# A minibinder on the helical surface of IS2 transposase TnpB

The surface covered by the binder was largely helical, with acidic side chains lying beside a stretch of nonpolar ones and a short loop. It belonged to the IS2 transposase TnpB from Planctomycetia, of which the sequence studied may be a single domain. The binder was an 81-residue helical protein that met this surface with its first and third helices.

Target sequence: MHGTQLKWLSIVDEHTRECLTLKCDRSITSEDVIDTLAELFAMRGVPAHIRSDNGPEFTANAIQRWLEQLDVGVLYIEPGSPWQNGYAESFHSRLRDEFLAVEEFETMVAARKLTAAWRDDYNHYRPHSSLGYQTPAEYAASSPHSAPELASATPQQAPPLRGGCQINQPVPS

Starting binder: NPSPQFQALQLLLARQLPRARRAAAASGSEELREILEEMEELKDKIEENEEDEEMRDFYKRQFMRKYREFMRILEEAEEAQ

All structures and outcomes described here were computed, and none was measured in an experiment. Each mutant carried one or two replacements in the binder and was compared with the parent, meaning the best design up to that point.

## Along the first helix

The first mutant changed Ala8 to Tyr, where the alanine had grazed target Phe41, Val46 and Leu70. This was predicted to be harmful, and the starting design remained the parent. The mutant could not be placed reliably on the target, perhaps because an aromatic ring needed more room than this nonpolar spot offered.

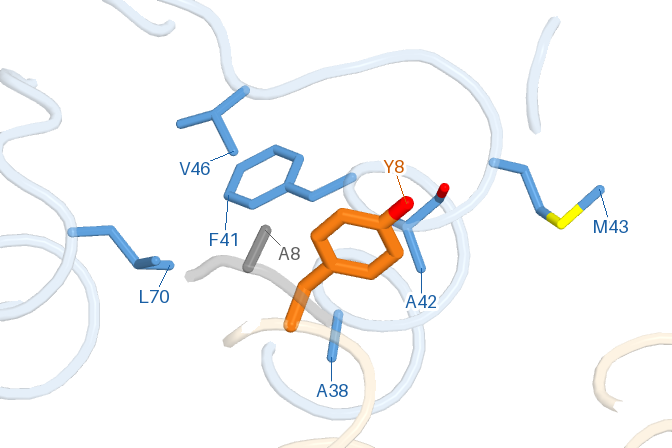
Ala8 to Tyr, laid onto the parent's pose near target Phe41, Val46 and Leu70, with the old side chain gray, the new one orange and target residues blue. The close-ups each come from a single predicted structure, whose polar contacts are dashed; only those that persist from model to model count as bonds in the text.

Arg15 to Thr was paired with Glu79 to Trp. Arg15 had formed salt bridges with target Glu31 and Asp35, hydrogen-bonded to the Glu31 backbone and rested on Ile34, while Glu79 had bridged to target Arg112. The pair was predicted to be harmful, and no dependable pose emerged. Both replacements removed a charge that complemented the target, so either could have been responsible.

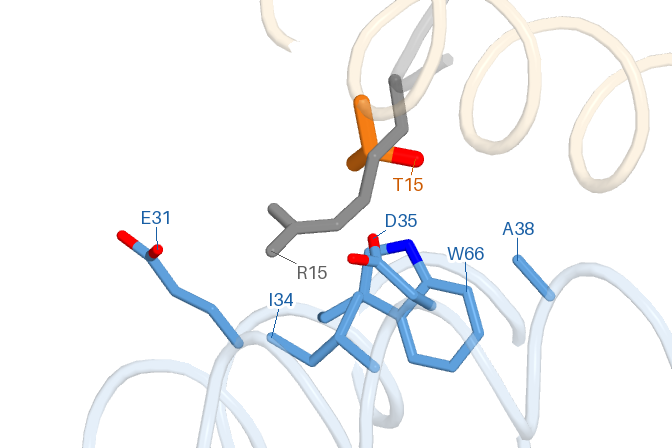
Arg15 to Thr, with target Glu31, Ile34 and Asp35.

Another mutant combined Ala8 to Pro, beside target Phe41, with Lys60 to Arg, where the lysine had hydrogen-bonded to the backbone of target Ala42. The prediction was that this would be harmful, and the binder's placement was uncertain. Proline lacks the amide hydrogen used in a helix and may have distorted it, although the arginine could also have contributed.

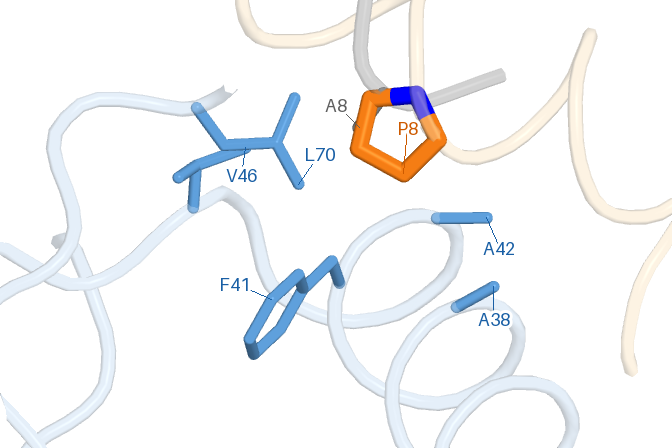
Ala8 to Pro, with target Phe41, Val46 and Leu70.

Leu12, which lay against target Ala38, Glu39 and Ala42, was changed to Met. Predicted to be harmless but no improvement, the replacement was not kept. Methionine reached target Glu39 and Met43, and binder Ala8 settled against target Ala38, while Arg15 lost touch with target Ile34. A flexible nonpolar chain apparently traded one set of contacts for a comparable one.

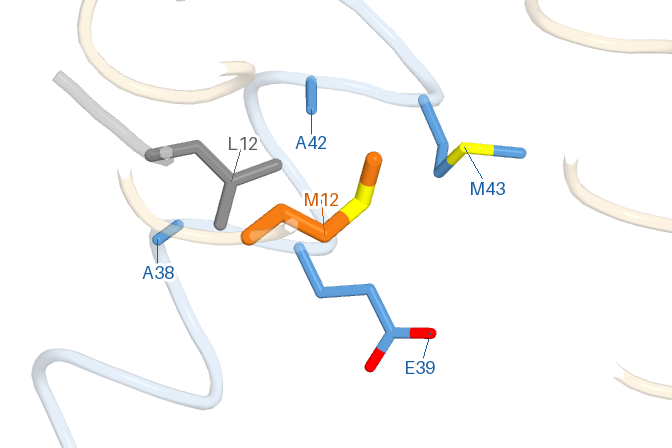
Leu12 to Met, with target Ala38, Glu39, Ala42 and Met43.

## Around target Leu70

Gln7 to Leu came with Lys45 to Glu. The glutamine had only brushed target Leu70, and Lys45, on the binder's second helix, had no lasting partner on the target. Together they were predicted to be harmless, leaving the parent unchanged. Leu7 made a nonpolar contact with target Leu70 and Glu45 stayed clear of the interface, but Leu12 lost target Ala42, which may have offset any gain.

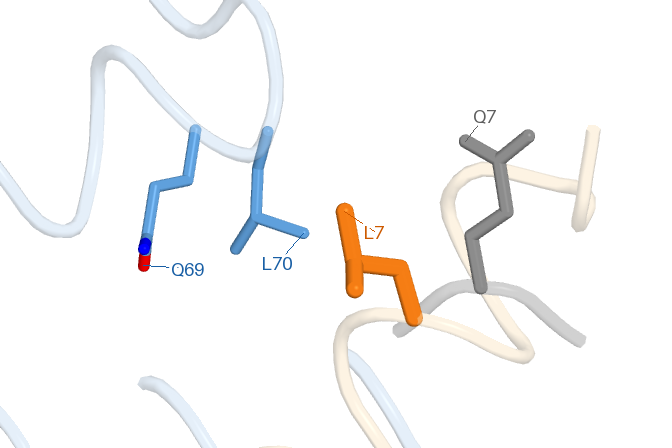
Gln7 to Leu, with target Gln69 and Leu70.

Gln7 to Leu, again beside target Leu70, was next combined with Met71 to Arg, at a third-helix position with no consistent target contact. This mutant was predicted to be very helpful and became the parent. Leu7 lay against target Leu70, binder Gln5 came to rest on target Ala42 and Gly45, and Gln16 hydrogen-bonded to target Asp35, though Leu12 again lost Ala42. Arg71 itself sat near the like charge of target Lys23, which hardly explained the gain. The binder may have become better seated overall, but neither replacement was tested alone and the credit belonged to the pair.

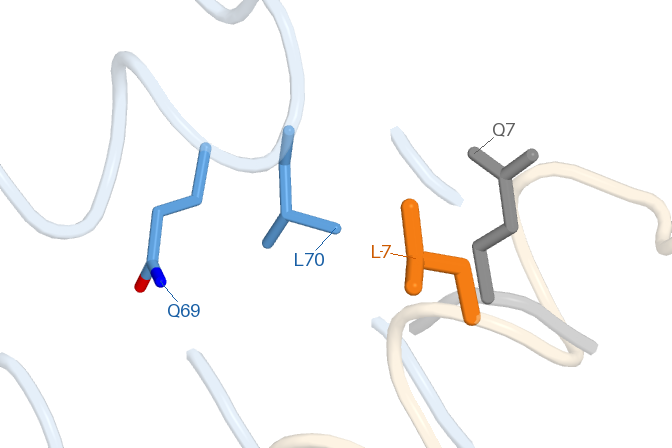
Gln7 to Leu, shown beside target Gln69 and Leu70.

## The end of the third helix

In the new parent, Glu79 only skimmed target Met108 and Arg112. Changing Glu79 to Ala was predicted to be harmful. The alanine made a faint contact with target Val109. Losing an acid near a basic part of the target may have mattered, but such light contacts did not clearly account for the result.

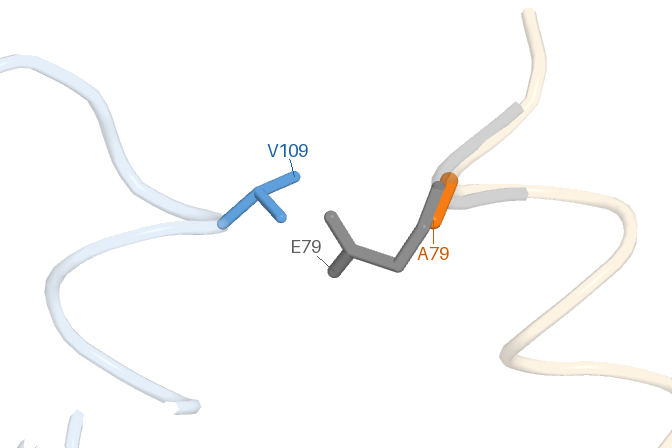
Glu79 to Ala near target Val109, with the old binder laid onto the new pose.

## From target Glu31 to Met43

Leu12 to Phe was tested with Lys60 to Gln. The leucine had rested on target Ala38, and the lysine had lain along target Ala42 and Met43 while hydrogen-bonding to the Ala42 backbone. The combination was predicted to be very harmful. Phe12 touched target Ala38 and Glu39, and Gln60 kept only the hydrogen bond. Binder Met64 and Arg68 gained contacts with target Ala42 and Met43, respectively, but Gln5 and Leu9 both lost Ala42. The bulkier ring, the shorter chain at position 60, or both may have unseated the first helix.

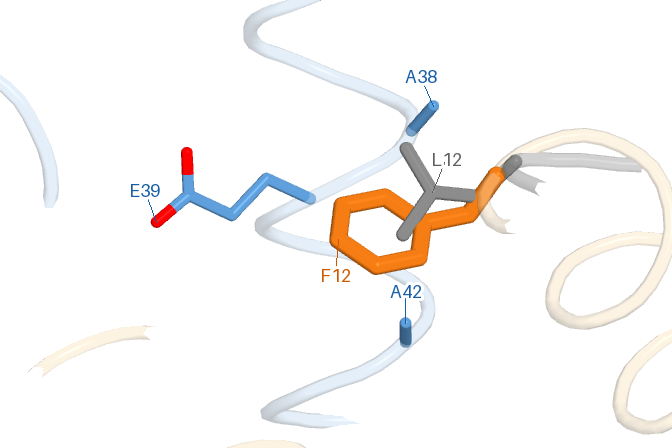
Leu12 to Phe, with target Ala38, Glu39 and Ala42.

Arg15 to Gly removed the side chain that engaged target Glu31, Ile34 and Asp35. It was predicted to be very harmful. Glycine held no stable contact with the target, so the lost salt bridges were a likely cause, possibly compounded by glycine's tendency to loosen helices.

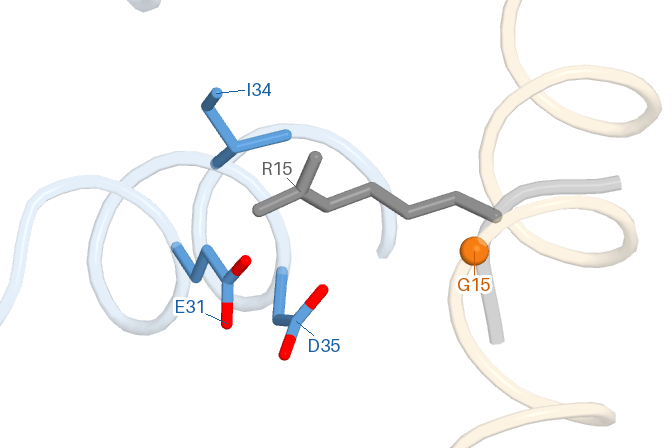
Arg15 to Gly, with target Glu31, Ile34 and Asp35.

The next replacement was Leu9 to Ser, where the leucine had covered target Ala42. Its predicted effect was very harmful, and the complex had no trustworthy arrangement. A small polar side chain was probably a poor substitute for leucine over the alanine's methyl group.

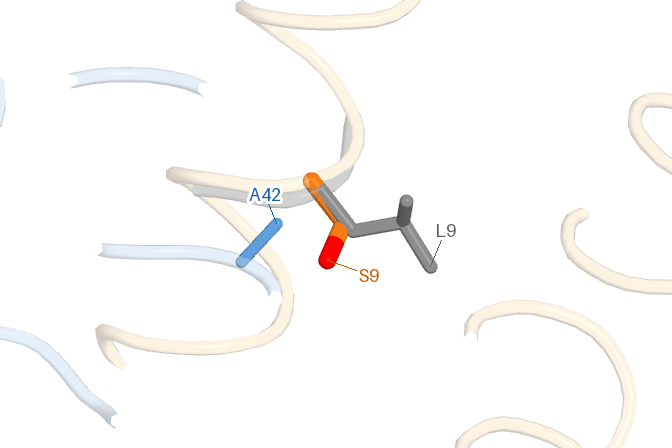
Leu9 to Ser, with target Ala42.

Arg15 to Leu put a nonpolar side chain opposite target Glu31, Ile34 and Asp35, the arginine's partners. The mutant was predicted to be very harmful and could not be positioned with confidence. Leucine suits a helix and could in principle touch Ile34, so this result, alongside glycine and threonine, pointed to a need for arginine's charge and reach.

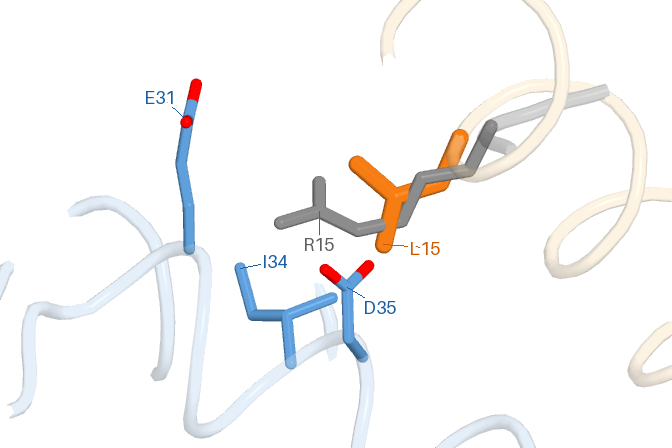
Arg15 to Leu, with target Glu31, Ile34 and Asp35.

Met64 to His accompanied Glu79 to Ser. The methionine had spanned target Glu39 and Met43, and the glutamate had lightly met target Met108 and Arg112. Overall the pair was predicted to be harmless, and the parent was retained. His64 kept only Met43, and Ser79 had no regular partner. Binder Leu12, Arg15 and Tyr67 gained contacts with target Ala42, Asp35 and Met43, respectively, while Gln5 and Gln16 gave up contacts. These shifts may have balanced out, and the acid at position 79 was evidently dispensable in this combination.

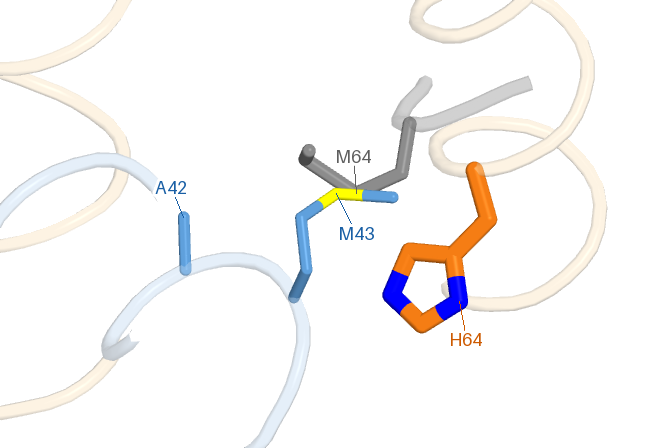
Met64 to His near target Ala42 and Met43, with the old binder laid onto the new pose.

## Around target Ala42 and Gly45

Gln5 had hydrogen-bonded to the backbone of target Ala42 and nestled against Ala42 and Gly45. Gln5 to Ala was predicted to be very harmful. Alanine just reached target Val46, and Leu9 lost its contact with target Ala42. The glutamine probably held the start of the binder in place where the target's helix gave way to a loop.

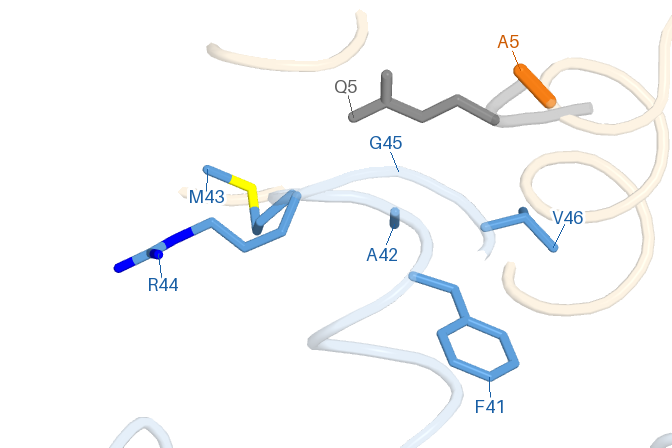
Gln5 to Ala, with target Phe41, Ala42, Gly45 and Val46.

## Around target Asp35 and Glu39

Leu12 to Lys and Arg19 to Tyr altered a nonpolar contact with target Ala38 and a salt bridge with target Asp35. Together they were predicted to be very harmful, with no convincing pose. Burying a charge against alanine and removing a charge from beside aspartate were both plausible causes.

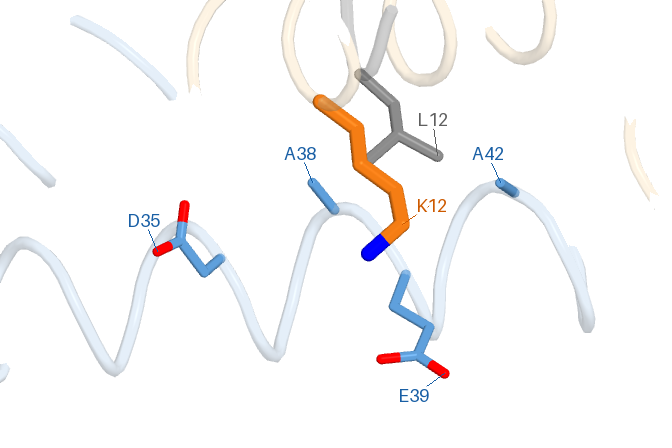
Leu12 to Lys, with target Asp35, Ala38 and Glu39.

Tyr67 to Phe removed a hydroxyl group from a residue that had no persistent contact with the target. The replacement was predicted to be helpful, and this mutant became the parent. Phe67 only grazed target Glu39, while binder Pro4 gained a contact with target Leu70. A small adjustment in the binder's seating was possible, but the ring's own contact explained little.

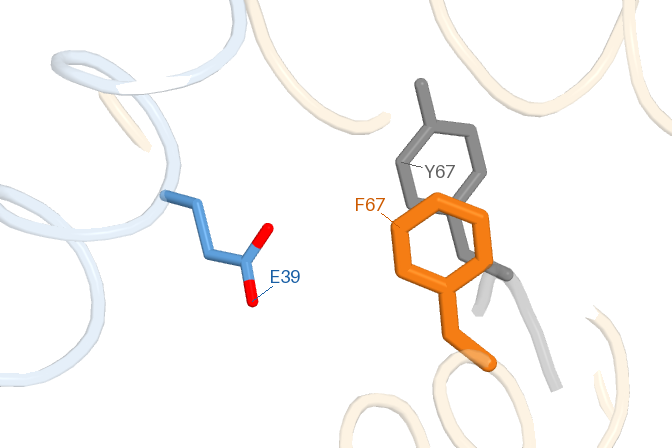
Tyr67 to Phe, with target Glu39.

## Both sides of target Ala42

Lys60, lying along target Ala42 and Met43 and bonded to the Ala42 backbone, was changed to Trp. This was predicted to be very harmful. Tryptophan kept the hydrogen bond and the Ala42 contact but missed Met43, and Leu9 lost target Ala42. As with glutamine at this position, the hydrogen bond alone did not seem sufficient, suggesting that lysine's slender shape or its charge also mattered.

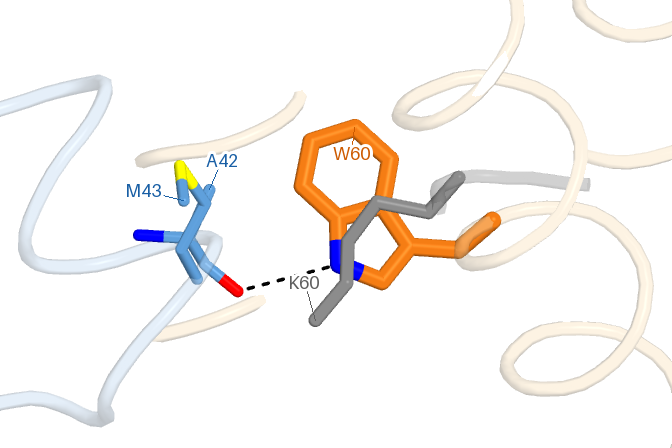
Lys60 to Trp, with target Ala42 and Met43.

Ala8 to Leu was combined with Arg19 to Ala. The alanine had sat against target Phe41, and the arginine had bridged to target Asp35. Predicted to be very harmful, the mutant had no well-defined position on the target. Crowding at position 8 would have agreed with the tyrosine result, but the lost salt bridge could equally have been the cause.

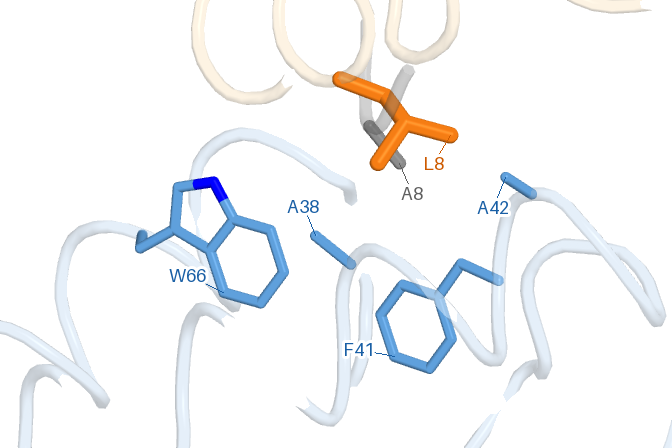
Ala8 to Leu, with target Ala38, Phe41, Ala42 and Trp66.

## The resulting interface

The best design carried Gln7 to Leu, Tyr67 to Phe and Met71 to Arg. It was predicted to be a large improvement on the start, with a confidently modelled interface in which Arg71 now formed a salt bridge with target Glu39.

Final binder: NPSPQFLALQLLLARQLPRARRAAAASGSEELREILEEMEELKDKIEENEEDEEMRDFYKRQFMRKFREFRRILEEAEEAQ

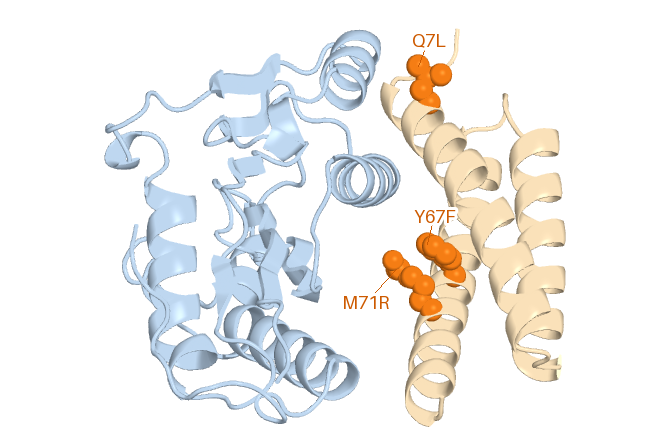
The whole final complex, with the target pale blue, the binder pale orange and side chains that differ from the start as orange spheres.

The predictions favored a binder that supplied positive charge to the target's acidic patch. Arg15, facing target Glu31 and Asp35, had the clearest support. Arg19 against target Asp35 and Arg71 against target Glu39 fitted the same pattern, though neither was varied alone. Around target Ala42, they favored Gln5 and Lys60, long side chains able to hydrogen-bond to the backbone while lying along the surface, together with the nonpolar Leu9.

The target's nonpolar stretch was best matched by a small Ala8 against Phe41, with binder Pro4 and Leu7 on target Leu70 and Leu11 on target Trp66. Binder position 12 accepted leucine or methionine, and position 67 preferred phenylalanine to tyrosine. Evidence was mixed for Glu79, which ended against target Val109 and Lys113. The predictions argued against bulk at binder position 8, an uncharged residue at 15, a large ring at 60, and shortening the side chains at 5 or 9 that covered target Ala42.